# Editing a minibinder against a LysM domain-containing protein

The target is a LysM domain-containing protein from a Verrucomicrobiota bacterium.

Target sequence: MLAERKEKERSKEKPVATSPPKPSEAYEHVVAKGDTLSSIAQAYNEEHKLKLTVDSIRKANQLGKDTPLKVGQKLIIPAN

Starting minibinder: MSEAEREALRAIRENPEAFLRGPYRYIRYIFRRLPERLQDALNPILNAADGAESSEREAEALIERLPEEEREAARRLLEAVRRA

This is the structural model for those sequences.
Amino acid sequence: MLAERKEKERSKEKPVATSPPKPSEAYEHVVAKGDTLSSIAQAYNEEHKLKLTVDSIRKANQLGKDTPLKVGQKLIIPAN
Amino acid sequence: MSEAEREALRAIRENPEAFLRGPYRYIRYIFRRLPERLQDALNPILNAADGAESSEREAEALIERLPEEEREAARRLLEAVRRA
């Protein structure tokens, strides 16, 4: 008689520290050759599940619509 | 021009949309393999993609001065900017 009860897997809750720390209120991005506000917004939206637009990044940095990005420029990326 | 540079130019010619709107890691990978003079000349095209209207005229002027192999890739990028 094989009455081996398959042991119900203990829910090994990860002894996870509380959820990962919230990101700070903003990220800082150093503009690299080939960056656009569009590609930067896309990257941060994808990686951090944000809702950035080109305009939101411009507003956070007090940039006009015609202001070009410069390599090495530090951008504030609003995270809420 | 190196083989890596030719491959990067081909990638842009064949799929400029991926360079403009693809994953950031892909864009950087292609960009850093481009000839340095093209890297420098791309700024007006990239600013036009962000909506800077005056940059389109600057981009057209710079495209005309590029070597033939780079010109086709740059022209395809500008066309893709206009479709967006």

Every structure and binding outcome here is a prediction from a modeled interface, not a measurement.

## 1. D40R

The starting binder's D40, in helix 4, forms a salt bridge with target K33. What does reversing its charge with D40R do?

Result: Predicted binding is about unchanged, and the starting design remains the current lead. The model cannot place this mutant reliably, so its contacts are unknown, but the bridge may be dispensable.

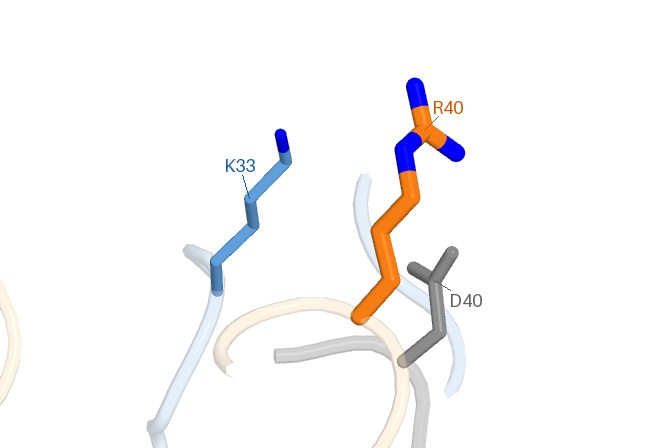
D40R beside target K33, with the old side chain gray, the new one orange and target residues blue. Each close-up shows one of several predicted models, with close polar atoms joined by dashes; the text follows the consensus of the predictions, so the two can differ.

## 2. E53D

Binder E53, in helix 5, grazes target D66. Does shortening it with E53D matter?

Result: The edit is predicted to be harmless and is not kept. D53 lies near the like charge of D66, so one acid probably offers no more than the other.

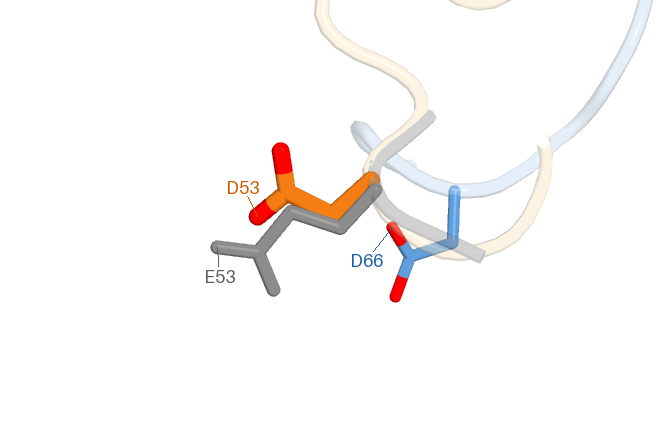
E53D and target D66, with the old binder laid onto the new pose.

## 3. M1Q+E53A

Binder M1, at the chain's start, has no lasting target contact, while E53 skims target D66. How does M1Q+E53A fare?

Result: This mutant is more likely to bind, by the model, and becomes the current lead. Q1 still makes no stable contact, A53 only brushes D66, and binder E36 gains a salt bridge with target K33. Removing an acid near D66 may ease repulsion, though neither edit is tested alone.

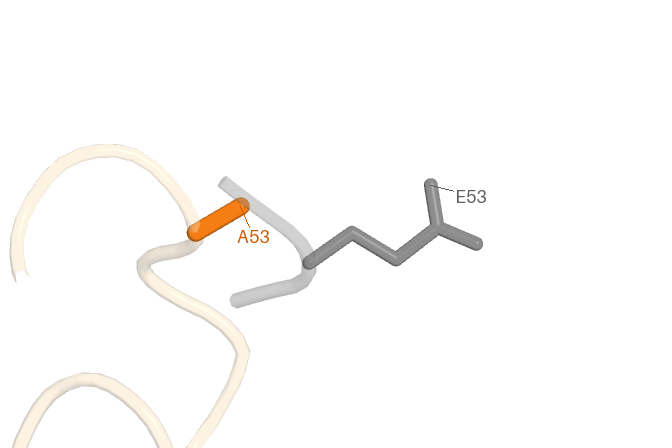
E53A, with no target residue close enough to draw.

## 4. F31Y+Q39K

Binder F31, in helix 3, rests against target loop residues K33 and G34, and Q39, in helix 4, just reaches K33. What follows from F31Y+Q39K?

Result: Predicted binding is weaker, and no reliable pose emerges. The new lysine may repel K33, or the added hydroxyl may fit poorly.

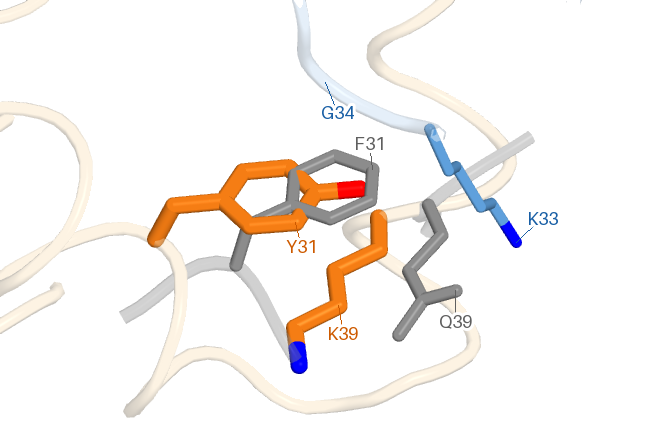
F31Y+Q39K with target K33 and G34.

## 5. F31N

What if F31N alone puts a small polar group where the binder's ring meets target K33 and G34?

Result: The model sees essentially no change, and the current lead stays. N31 hydrogen-bonds to the K33 backbone and binder Q39 settles against K33. Meanwhile binder R28 loses its bonds to target K33 and D35, and binder G22 its bond to target Q42. Gains and losses may cancel.

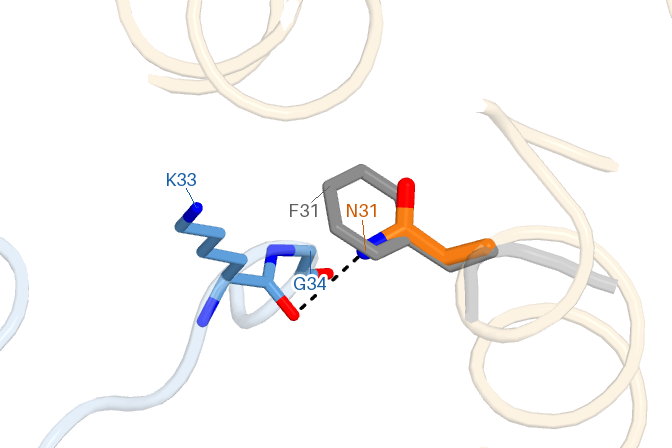
F31N with target K33 and G34.

## 6. Y24L

Binder Y24, in helix 3, lies against target D35, S39 and A43, hydrogen-bonds to D35, and bonds to Q42 through its backbone. Can Y24L do the same job?

Result: The edit is predicted to destabilize the complex, and the pose is uncertain. Leucine lacks both the broad ring and the hydroxyl, which probably costs packing and a hydrogen bond.

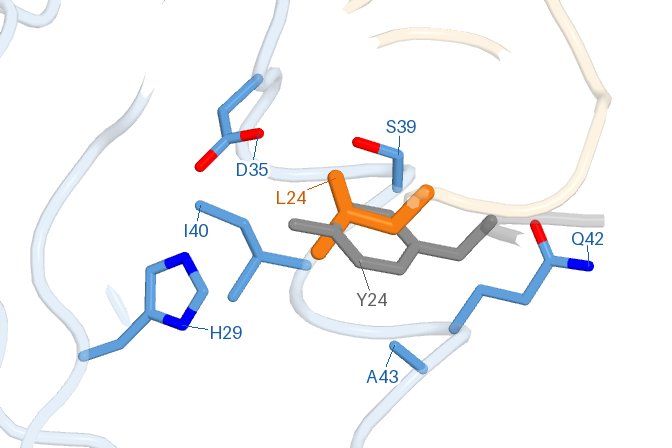
Y24L among target H29, D35, S39, I40, Q42 and A43.

## 7. F31M+D50E

Binder F31 contacts target K33 and G34. D50, in helix 4, sits against target T36 and L37, hydrogen-bonds to the L37 backbone, and bonds to R58 through its own backbone. What does F31M+D50E bring?

Result: Predicted binding is stronger, making this the current lead. M31 rests on G34, while E50 keeps the old contacts and adds a bond to the target S38 backbone. Binder N43 gains contacts with K33 and G34, Y24 trades D35 for packing against Q42, and G22 loses its Q42 bond. The longer acid may better reach the backbone NH groups at the start of the target helix, but the credit cannot be divided between the edits.

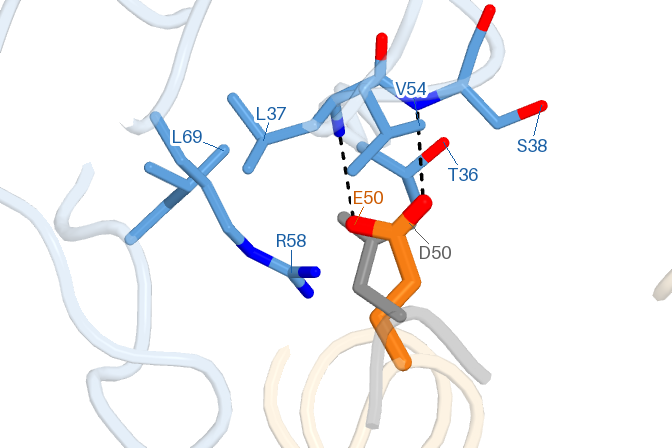
D50E with target T36, L37, S38, V54, R58 and L69.

## 8. P23I+E50Q

Binder loop residue P23 lightly touches target Q42, and E50 bonds to the backbone of target L37 and S38. How does P23I+E50Q compare?

Result: It is far less likely to bind, by the model, and has no dependable pose. A neutral amide may hold those backbone groups less well, and losing proline may loosen the loop.

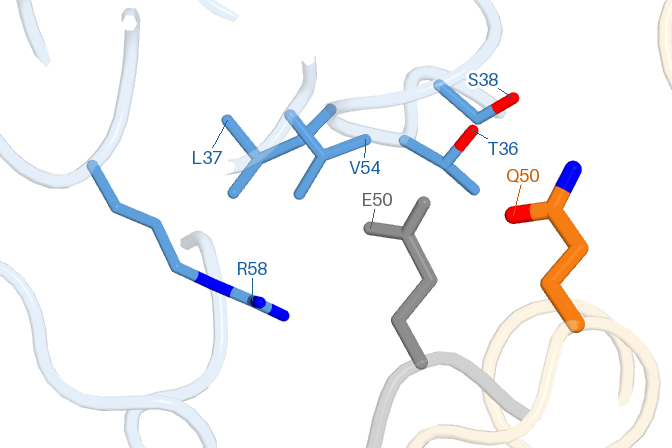
E50Q laid onto the earlier pose, near target T36, L37, S38, V54 and R58.

## 9. P23T+L46Y

Binder L46, in helix 4, covers target G34 and T36, while P23 grazes Q42. What happens with P23T+L46Y?

Result: Predicted binding is much weaker, with no trustworthy placement. Tyrosine might bury a hydroxyl without a partner, although losing proline could equally be responsible.

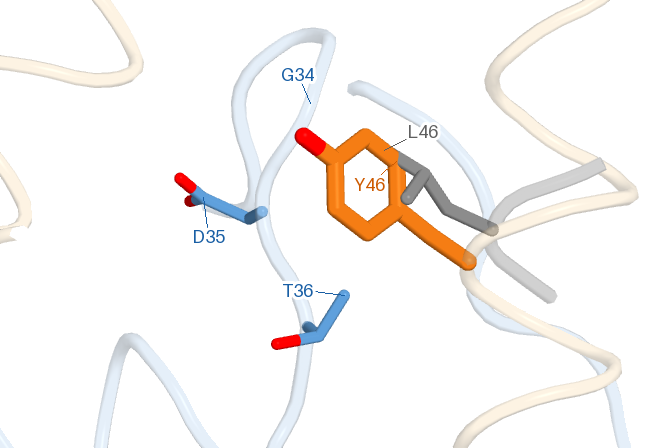
L46Y with target G34, D35 and T36.

## 10. L46K+E50D

Binder L46 and E50 both lean on target T36, with L46 also covering G34. What is the effect of L46K+E50D?

Result: The pair is predicted to be very harmful, and the model settles on no pose. Aspartate served at position 50 in earlier leads, so a charge on the patch that L46 covered is the likelier main cost.

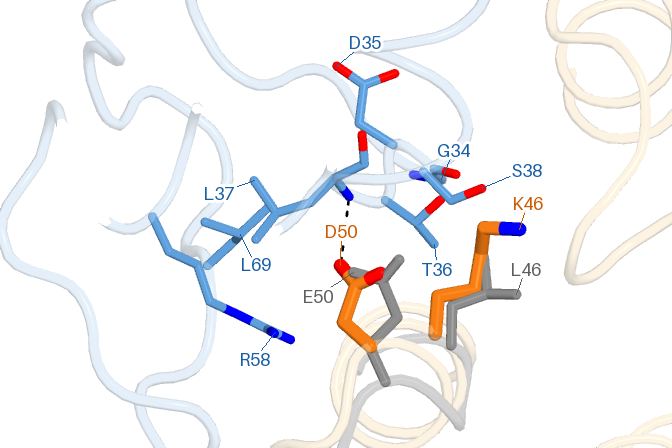
L46K+E50D with target G34 through S38, R58 and L69.

## 11. E50K+G51I

Binder E50 bonds to the target's L37 and S38 backbone, and the adjoining loop residue G51 skims target K65 and D66. What about E50K+G51I?

Result: The mutant is predicted to destabilize the complex greatly, leaving its geometry unclear. Lysine cannot accept hydrogen bonds as glutamate does and may repel target R58, while isoleucine could strain the loop.

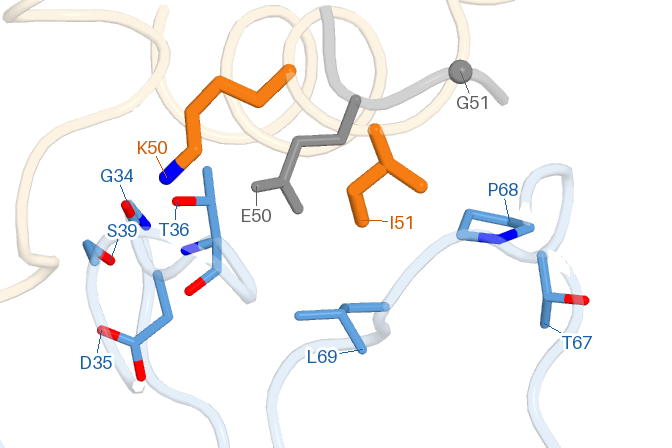
E50K+G51I laid onto the earlier pose, near target G34 through T36, S39 and T67 through L69.

## 12. E50I

Binder E50 both packs and hydrogen-bonds around target T36, L37 and S38. What does the nonpolar edit E50I do on its own?

Result: Predicted binding is far weaker, and no firm pose is found. Isoleucine cannot satisfy the backbone NH groups, suggesting that this site needs polar bonding as well as packing.

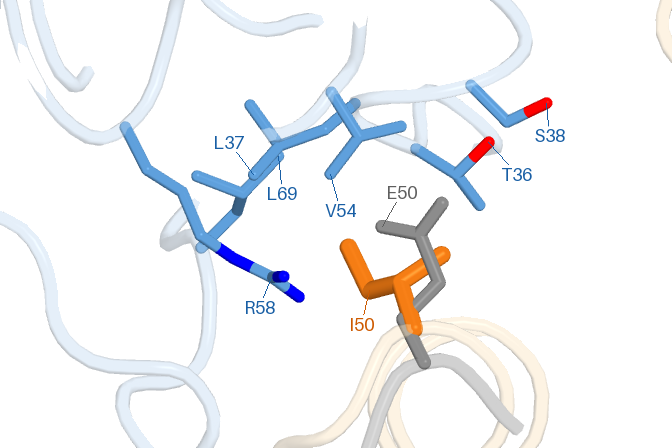
E50I laid onto the earlier pose, near target T36 through S38, V54, R58 and L69.

## 13. Y24S

In the current lead, Y24 lies across target S39, Q42 and A43, with a backbone bond to Q42. How does Y24S fare?

Result: It is less likely to bind, by the model. S24 touches only S39, although binder E50 gains another hydrogen bond to target S38. A hydroxyl without the ring apparently covers too little of the helix.

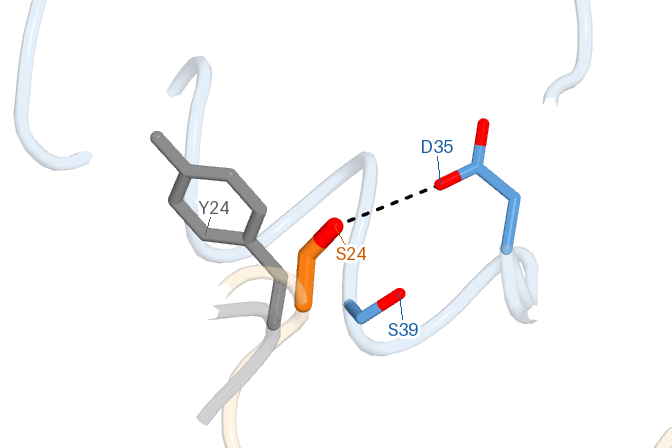
Y24S with target D35 and S39, the old binder laid onto the new pose.

## 14. I27L+L46Y

Binder I27, in helix 3, brushes target G34, and L46 covers G34 and T36. What comes of I27L+L46Y?

Result: The pair is predicted to be strongly harmful, with an unresolved pose. Both mutants containing Y46 fare poorly in the model, casting suspicion on tyrosine, but each carries another edit.

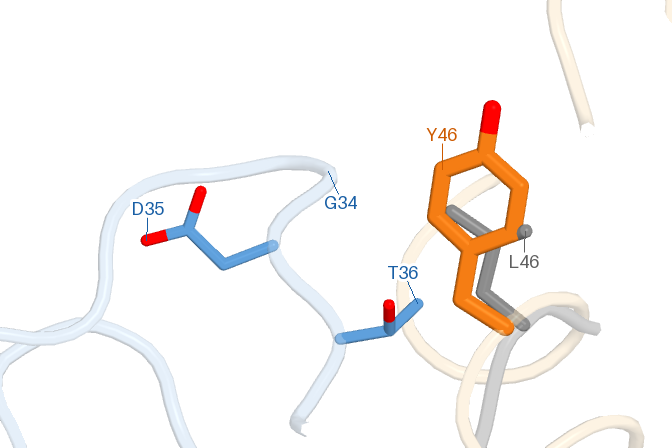
L46Y near target G34, D35 and T36.

## 15. G22L+N47K

Binder loop residue G22 now has no consistent target contact. N47, in helix 4, rests on target P68 and hydrogen-bonds to the L69 backbone. What does G22L+N47K do?

Result: Predicted binding is much weaker, and the placement is unreliable. Lysine may fail to reproduce the short amide's bond, or leucine may distort the loop.

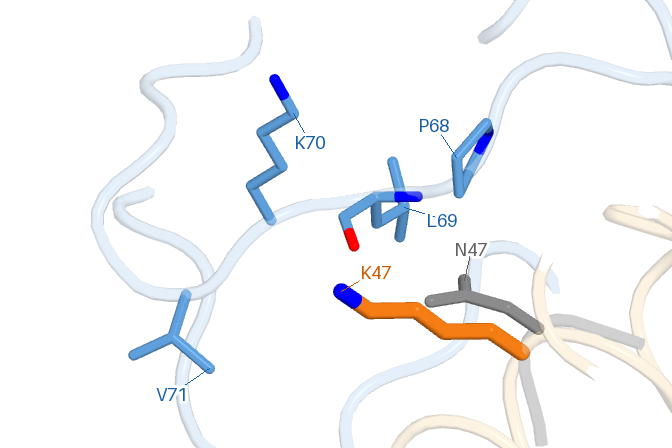
N47K laid onto the earlier pose, beside target P68, L69, K70 and V71.

## 16. Y24R+E36M

Binder Y24 spans target S39, Q42 and A43, and E36, in helix 4, pairs with target K33. How does Y24R+E36M perform?

Result: This mutant is far less likely to bind, by the model, which cannot position it with confidence. Losing both the ring and a salt bridge may explain why.

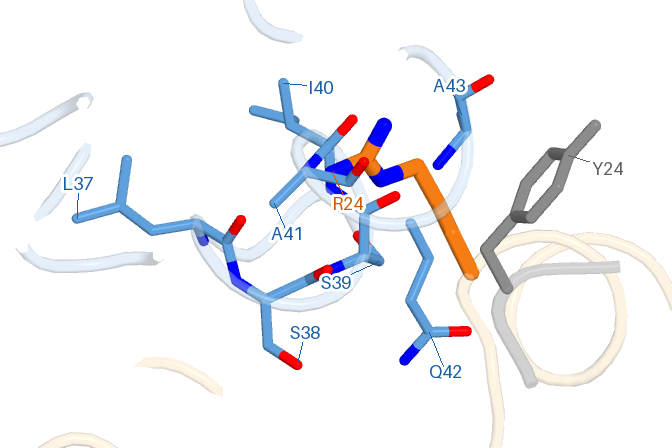
Y24R laid onto the earlier pose, along target L37 through A43.

## 17. I27L+M31D

Binder I27 just reaches target G34, and M31 rests on it. What changes with I27L+M31D?

Result: The edits are predicted to destabilize the complex severely, and no clear pose results. Asparagine was tolerated at position 31, so polarity alone seems an unlikely cause. The charge may be at fault, or I27L, now seen in two poorly ranked mutants.

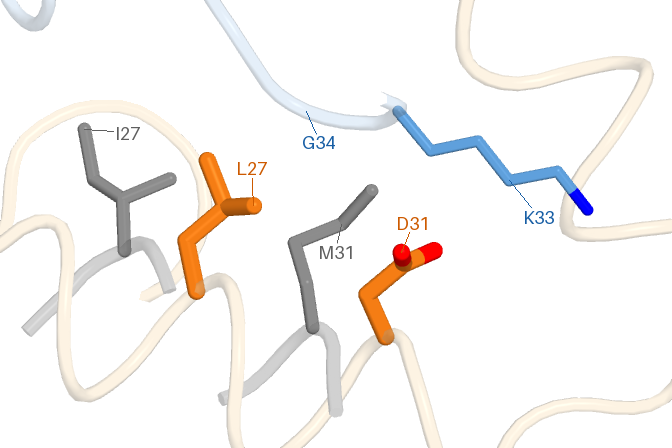
I27L+M31D with target K33 and G34.

## 18. R28S+G51Q

Binder R28, in helix 3, forms a salt bridge with target D35, and G51 grazes target K65 and D66. What is the outcome of R28S+G51Q?

Result: Predicted binding is far weaker, without a credible pose. Serine cannot make the bridge, and the loop may need glycine's flexibility.

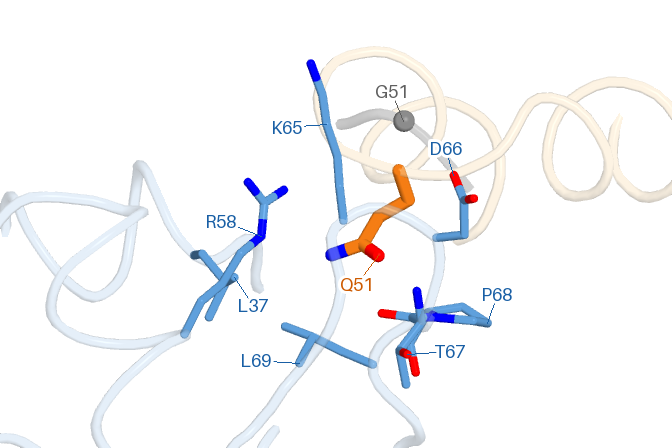
G51Q near target L37, R58 and K65 through L69.

## 19. L46F

Binder L46 covers target G34 and T36. What does an aromatic ring do there in L46F?

Result: The edit is predicted to be very helpful, and the mutant becomes the current lead. F46 contacts the same two residues, and its flat face may fit well over glycine, which has no side chain. Binder Y24 regains its packing and hydrogen bond with target D35 and reaches I40, while giving up packing against Q42. Binder N43 loses its K33 contact.

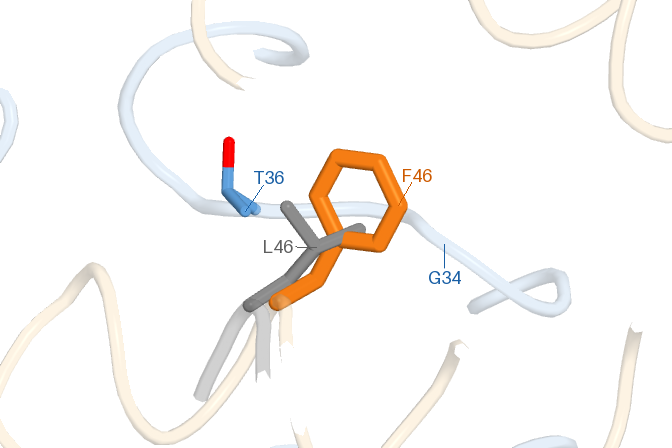
L46F with target G34 and T36.

## What does this target want from a binder?

The best design carries M1Q+F31M+L46F+D50E+E53A. It has a confidently modeled interface and far stronger predicted binding than the start.

Final minibinder: QSEAEREALRAIRENPEAFLRGPYRYIRYIMRRLPERLQDALNPIFNAAEGAASSEREAEALIERLPEEEREAARRLLEAVRRA

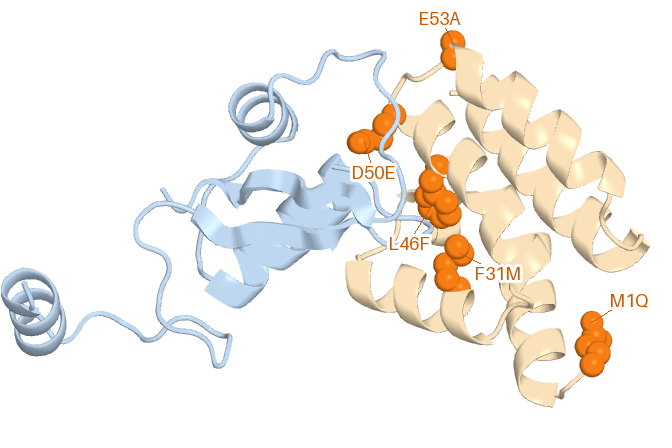
The final complex, with the target pale blue, the binder pale orange and side chains that differ from the start as orange spheres.

The predictions favor three main binder anchors: tyrosine at 24 across target D35, S39, I40 and A43; phenylalanine at 46 over target G34 and T36; and an acid at 50, glutamate in the best design, bonding to the target's L37 and S38 backbone.

Around these, binder R25 pairs with target E47, R28 with D35, and E36 and D40 with K33, while N43 and N47 bond to the backbone of target G34 and L69. Position 31 accepts phenylalanine, methionine or asparagine, and position 53 needs no acid near target D66.

The predictions argue against smaller side chains at binder position 24 and a nonpolar one at 50. On evidence from paired edits only, they also discourage lysine or tyrosine at 46, glutamine or lysine at 50, aspartate at 31, and replacing G22, P23, I27, R28, N47 or G51.